# Reshaping a minibinder against a DUF86 protein

The surface this binder covers is built mostly from helices, with hydrophobic side chains set among polar and charged ones. It belongs to a DUF86 domain-containing protein from Acidobacteriota, and the sequence shown may be just one domain of that protein.

Target sequence: MKKPNDVDRLHHILDAIAKLEKYLKDFDFQKFQSDELTIDAVVRNVEIIGEAITCLDRGLKAKYPKIEWQFATAMRNRLIHGYFDVDAKIVWNTTQNDLPRLKAEVKEILEDLS

Starting design, an 83-residue minibinder: MRRRPTRAEKLEVLRGERMRSLTEQASPEIADLYYRLARALEDNAPAEEVLAIADEMIDAVKASEDGGIYSIIFYVDYVKDNL

Folding the sequences together gives this model.
Amino acid sequence: MKKPNDVDRLHHILDAIAKLEKYLKDFDFQKFQSDELTIDAVVRNVEIIGEAITCLDRGLKAKYPKIEWQFATAMRNRLIHGYFDVDAKIVWNTTQNDLPRLKAEVKEILEDLS
Amino acid sequence: MRRRPTRAEKLEVLRGERMRSLTEQASPEIADLYYRLARALEDNAPAEEVLAIADEMIDAVKASEDGGIYSIIFYVDYVKDNL
């Protein structure tokens, strides 16, 4: 039985982002805010992303100090803590303005580790 | 990622490049709250004072019609954590 290592976790992050991109294809905000099921699916994948980042090795994170690792934890905590009062604007902003940056950062790390 | 960030670490995040960029496009009210929050951390103000400024800032960001600055909320959440 194999525990996830850092490379596995980085791929889990990319997989979760890819799912979010697929779910939101052809969405605008108006469609998103009224689609409770899609909102729940997006929030679930943001949870996966934040958990994977939390579990990444501290030494690995120290090599990338310009990556705002604490942002991912705060993002996850707000979205999960406010489950019953999820603000669709905040979730939408995350998918449009924050996750693309994180995706690029994770790809950079994977390239460095290859 | 640390379990219990210090006030100095929280201040460093607030003064980081992305947070500065977000506050530069925000309203004067949000910019004022940003500086007040940073000052309160720097001066080691009581946690309840820091929390009050942080909550006011989150409310101001939510009240804006500018979705481009909503990421500010996550930075403020980091400041609020484990005060």

All structures and binding effects here are computed predictions, not laboratory measurements. Each mutant is built on the running best and compared with it.

## 1. What does Arg2→Glu do near the binder's N-terminus?

Result: The mutant is predicted to bind more tightly and becomes the running best. Arg2, in a loop, has no consistent contact with the target, while Glu2 just grazes the target's Arg58. Replacing a positive charge with a negative one near that arginine plausibly helps, although so light a touch is thin evidence.

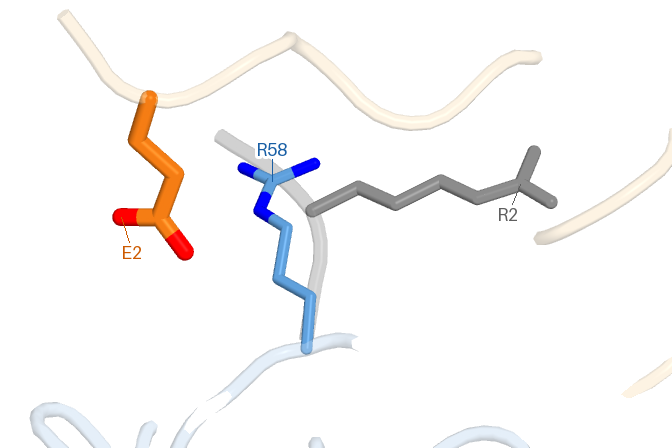
Arg2→Glu near the target's Arg58, with the old binder laid onto the new pose, the old side chain gray, the new one orange and target residues blue. Throughout, dashed lines are the polar contacts of just the one model drawn; the discussion ignores those that don't recur across predictions.

## 2. How does Phe74→Gly affect the complex?

Result: The calculation strongly disfavors it, and Phe74 stays. From the binder's fifth helix, this ring rests against the target's Phe71, Ala74, Met75, Arg78 and Ile90. With glycine, the binder can no longer be placed with confidence. Removing the side chain probably leaves this largely hydrophobic patch unfilled, and glycine's flexibility may also weaken the helix.

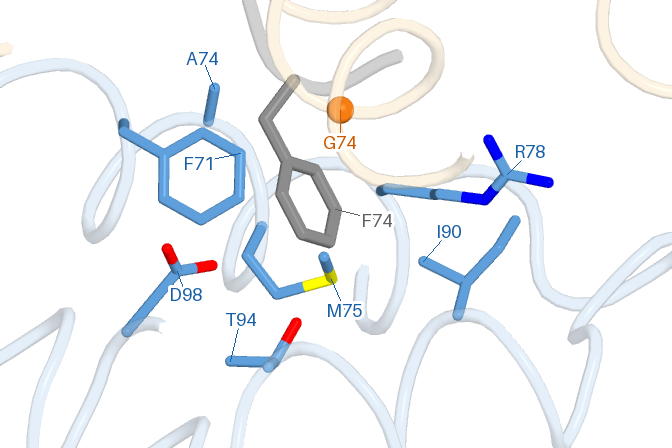
Phe74→Gly, with target residues including Phe71, Ala74, Met75, Arg78 and Ile90.

## 3. What happens with Tyr70→Phe and Phe74→Ile together?

Result: The pair is predicted to boost binding, and both mutations are carried forward. Both sit in the binder's fifth helix. Phe70 lies against the target's Lys89, Ile90 and Asn93 just as the tyrosine does in the running best, so the hydroxyl seems dispensable.

The binder's Ile74 keeps the target's Phe71, Ala74, Met75 and Arg78 but gives up Ile90, while the binder's Ile73 loses touch with the target's Arg78. A compact, branched side chain may fit this patch well, but the contacts show no obvious gain, and neither mutation can be credited alone.

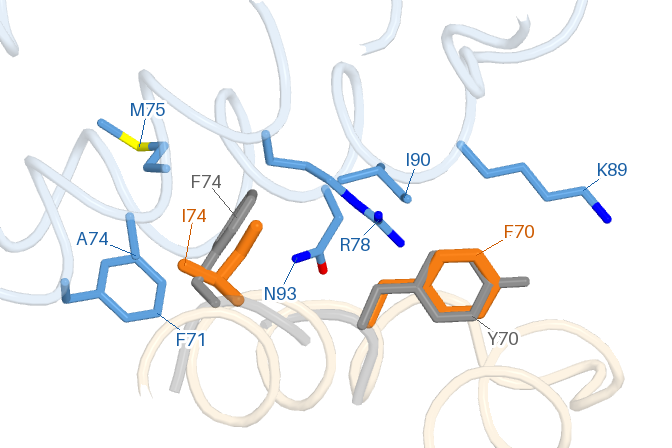
Tyr70→Phe and Phe74→Ile, with the target's Phe71, Ala74, Met75, Arg78, Lys89, Ile90 and Asn93.

## 4. What comes of Gly67→Leu in the fifth helix?

Result: Leucine is predicted to stabilize the complex and joins the running best. The glycine only brushes the target's Asn93, whereas Leu67 reaches the target's Phe29 and Lys89. An aromatic ring and the hydrocarbon stem of a lysine both make good partners for leucine, so added nonpolar packing is the likely explanation.

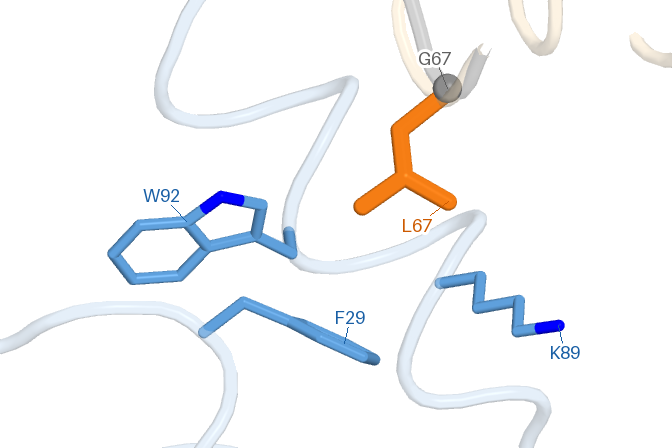
Gly67→Leu beside the target's Phe29, Lys89 and Trp92.

## 5. How does Leu67→Ala compare at the same position?

Result: This mutant is predicted to bind more weakly, so Leu67 is retained. Alanine loses the packing against the target's Phe29 and Lys89 and, like glycine, merely skims Asn93. Since alanine is a good helix former too, leucine's advantage probably comes from its reach.

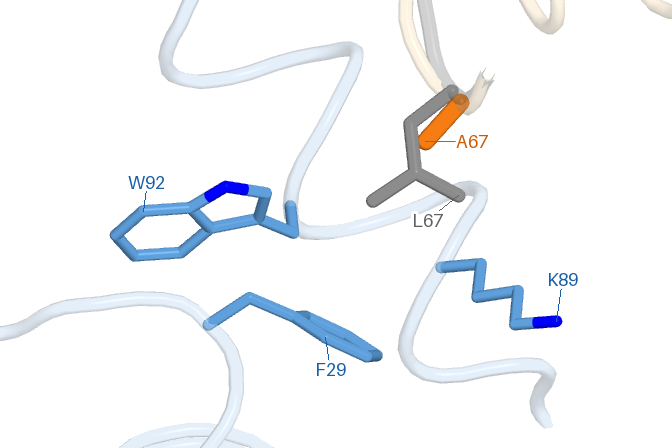
Leu67→Ala beside the target's Phe29, Lys89 and Trp92.

## 6. Does Lys10→Met matter in the first helix?

Result: Predicted binding is essentially unchanged, and Lys10 stays. Neither side chain makes lasting contact with the target, which fits the small consequence of removing this charge.

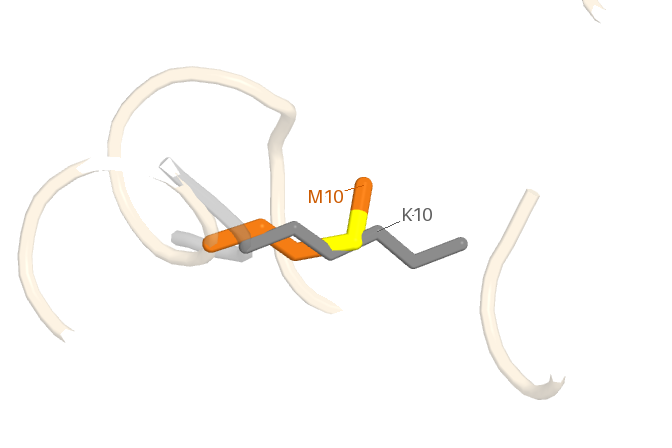
Lys10→Met, with no target residue close enough to be drawn.

## 7. What is the effect of Gly16→Ser?

Result: The calculation has no real preference, so the running best keeps Gly16. In the loop after the binder's first helix, glycine has no regular partner on the target, while serine forms a hydrogen bond with the target's Glu68. That bond may simply replace ones that both groups would otherwise make with water.

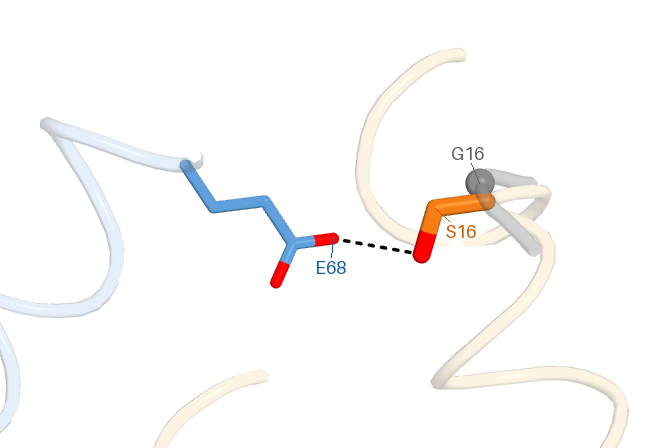
Gly16→Ser and the target's Glu68.

## 8. How does Tyr78→Trp fare in the fifth helix?

Result: The complex is predicted to be about as stable as before, and Tyr78 remains. The binder's tyrosine leans on the target's Gln70. Tryptophan keeps that contact and extends to the target's Ala74, so there seems to be room for a larger ring but little reward for it.

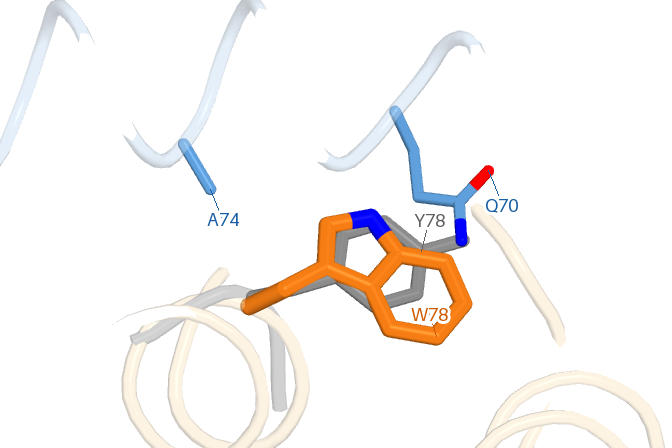
Tyr78→Trp with the target's Gln70 and Ala74.

## 9. What follows from Ser71→Glu?

Result: This mutation is predicted to diminish binding sharply and is dropped. The binder's Ser71, in the fifth helix, tucks against the target's Phe71 and hydrogen-bonds to its Asn93 and Asp98. With glutamate, no reliable binding arrangement emerges. The longer side chain probably crowds the site while bringing a negative charge close to the target's Asp98.

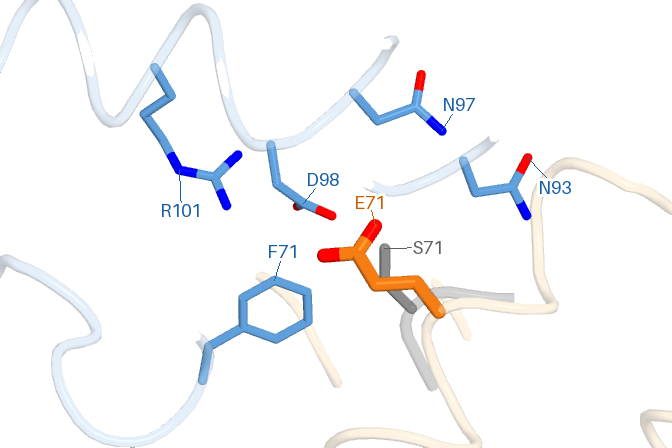
Ser71→Glu among the target's Phe71, Asn93, Asn97, Asp98 and Arg101.

## 10. What does Val13→Ser change in the first helix?

Result: Serine is favored by the calculation and enters the running best. Val13 touches the target's Gln70 in the starting design, but by this stage it has no persistent contact. Ser13 both rests against that glutamine and hydrogen-bonds to it. A hydroxyl can pair with an amide as valine's methyl groups cannot, which may account for the gain.

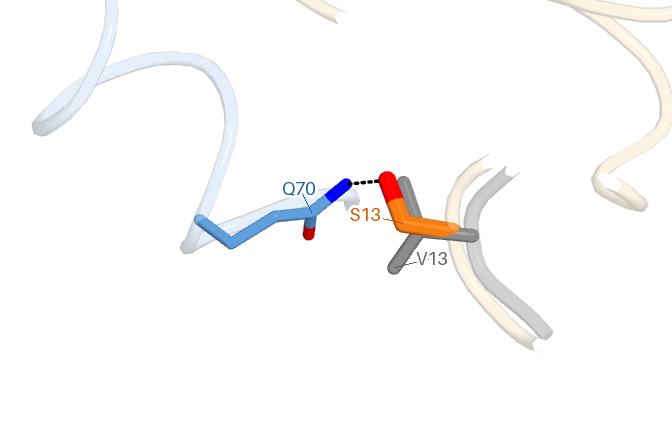
Val13→Ser next to the target's Gln70.

## 11. How do Phe70→Met and Ile74→Leu act in combination?

Result: Together they are predicted to destabilize the complex severely, and neither is kept. The contacts of these fifth-helix residues do not explain the drop. The binder's Met70 meets the target's Lys89, Ile90 and Asn93, as phenylalanine does. Its Leu74 retains the target's Phe71, Ala74, Met75 and Arg78 and adds Ile90. Side-chain shape may matter, but this mutant alone cannot separate the two mutations.

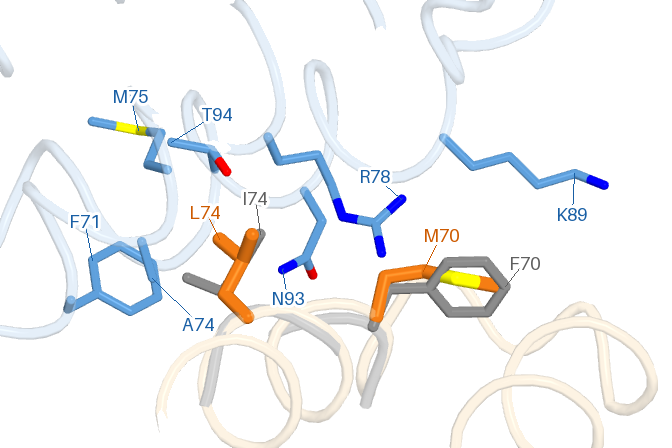
Phe70→Met and Ile74→Leu, with target residues including Phe71, Met75, Arg78, Lys89 and Asn93.

## 12. What about Ile73→Leu alongside Ile74→Leu?

Result: The mutant is predicted to bind far more weakly, so both isoleucines stay. In the running best, the binder's Ile73 sits on the target's Ile90, and its Ile74 covers the target's Phe71, Ala74, Met75 and Arg78. With two leucines, the prediction settles on no trustworthy pose. Leucine is the same size as isoleucine but branches farther from the backbone, so a poorer fit at either position or both is plausible.

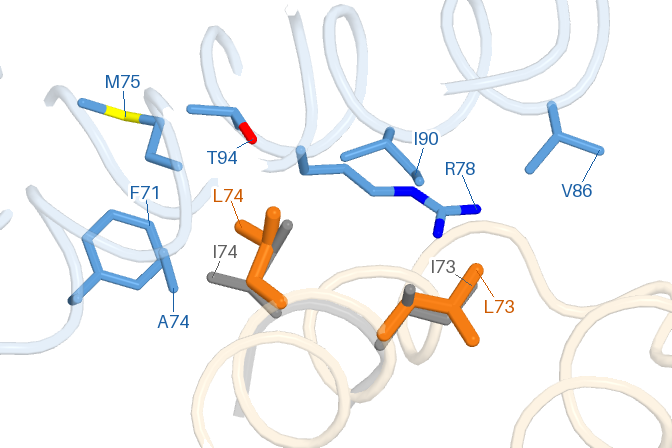
Ile73→Leu and Ile74→Leu, with target residues including Phe71, Ala74, Met75, Arg78 and Ile90.

## 13. Where do Ser71→Asn and Tyr78→Met lead?

Result: The pair is heavily disfavored by the calculation and is set aside. In the fifth helix, the binder's Asn71 still touches the target's Phe71 and hydrogen-bonds to Asp98, but it now only packs against Asn93 and bonds to Thr94 instead. The binder's Met78 keeps the target's Gln70 and adds Ala74.

Elsewhere, the binder's Ile74 gains the target's Ile90, its Ser13 loses Gln70 entirely, and its Arg18 loses a hydrogen bond to the backbone of the target's Asn97. These scattered changes suggest that the binder has shifted. Crowding at position 71 would fit the glutamate result, but losing the Tyr78 ring could also contribute.

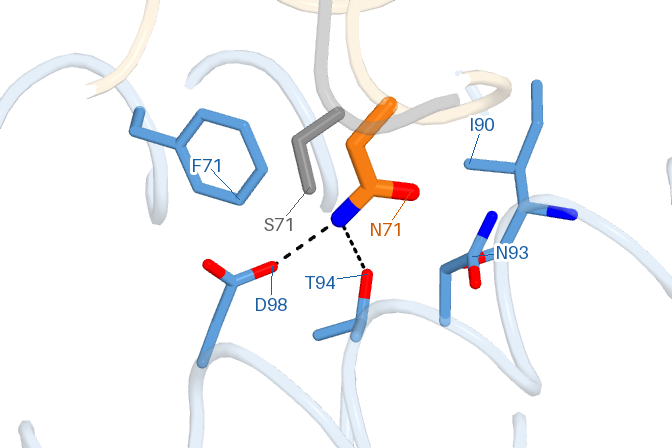
Ser71→Asn among the target's Phe71, Ile90, Asn93, Thr94 and Asp98.

## 14. Does Gly68→Asn make a difference?

Result: The calculation rates it about level with the running best, which keeps Gly68. This fifth-helix glycine lightly touches the target's Asn93 and Asn97, and asparagine forms a hydrogen bond to Asn97. As at binder position 16, the new bond may do little more than replace water.

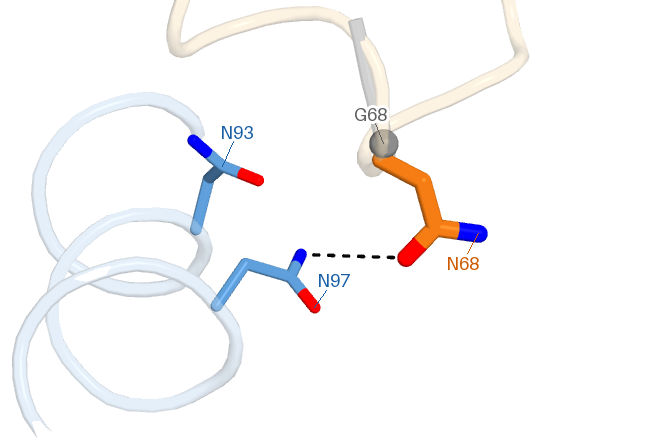
Gly68→Asn near the target's Asn93 and Asn97.

## 15. What does Ile73→Leu do on its own?

Result: It is predicted to diminish binding greatly, and Ile73 is retained. The binder's side chain trades the target's Ile90 for Arg78, while the neighboring Ile74 picks up Ile90. Isoleucine's shape seems to suit the hydrophobic contact from position 73 in a way that leucine's does not. This mutation alone could account for the loss in mutant 12.

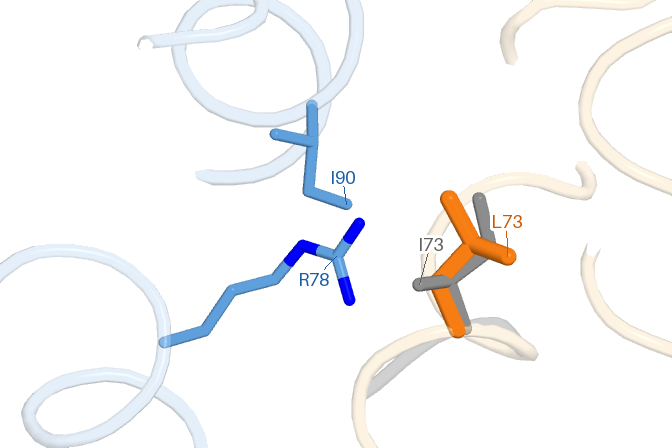
Ile73→Leu with the target's Arg78 and Ile90.

## 16. What does Phe70→Met do on its own?

Result: Predicted binding holds roughly steady, and Phe70 stays. Methionine, also large and nonpolar, covers the same Lys89, Ile90 and Asn93 on the target. The binder's Glu65 gains a salt bridge to the target's Lys89, and its Ile73 and Ile74 gain the target's Arg78 and Ile90 respectively, with no net benefit. The loss in mutant 11 therefore points to Leu74, either alone or in combination with Met70.

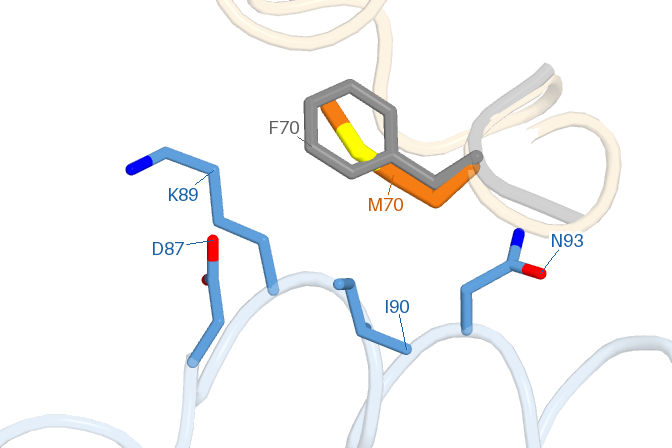
Phe70→Met beside the target's Asp87, Lys89, Ile90 and Asn93.

## 17. How does Ala47→Pro play out in the fourth helix?

Result: The calculation is largely indifferent, and Ala47 is kept. Neither residue makes sustained contact with the target. Proline often disrupts helices, but any local effect here does not show in predicted binding.

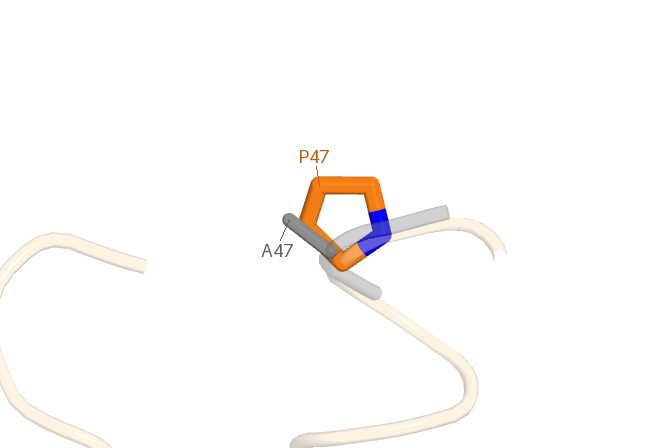
Ala47→Pro, with no target residue near enough to be drawn.

## What does this target want from a binder?

The overall best is mutant 10, which carries Arg2→Glu, Val13→Ser, Gly67→Leu, Tyr70→Phe and Phe74→Ile. It is predicted to bind far more tightly than the starting design, and its interface is modelled with confidence.

Final design: MERRPTRAEKLESLRGERMRSLTEQASPEIADLYYRLARALEDNAPAEEVLAIADEMIDAVKASEDLGIFSIIIYVDYVKDNL

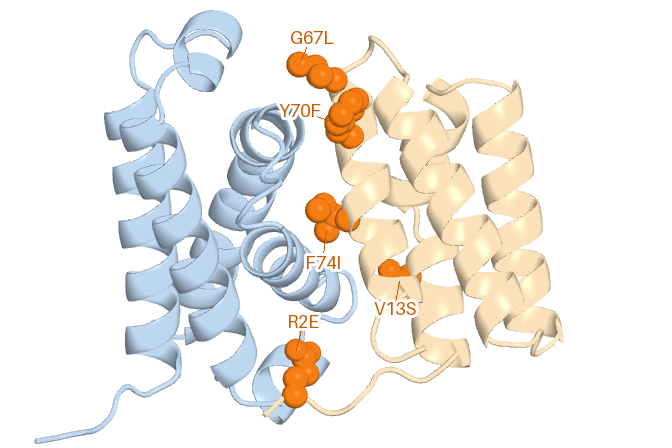
The whole final complex, with the target pale blue, the binder pale orange and the side chains that differ from the start as orange spheres.

The binder's fifth helix carries most of the interface. The predictions favor isoleucine at position 73, against the target's Ile90, and at position 74, against the patch around the target's Phe71 and Met75. They favor leucine's reach at binder position 67, toward the target's Phe29 and Lys89, and accept either phenylalanine or methionine at position 70. Among the residues tried at position 71, they prefer a small serine that hydrogen-bonds to the target's Asn93 and Asp98. Position 78 takes tyrosine or tryptophan about equally well.

Away from that helix, the predictions favor the binder's Ser13 at the target's Gln70 and its Glu2 near the target's Arg58. The modelled interface also includes salt bridges from the binder's Arg18 and Asp77 to the target's Asp98 and Arg78 respectively, and a hydrogen bond from its Tyr75 to the target's Glu68, though none of these binder residues is mutated here.

On the binder, the predictions argue against glycine at 74, leucine at 73, glutamate at 71, and glycine or alanine at 67. Leucine at 74 and asparagine at 71 are suspect too, but appear only in double mutants. Extra contacts at positions 16, 68 and 78 bring no clear predicted gain, so the fit of a side chain appears to count for more than how many neighbors it touches.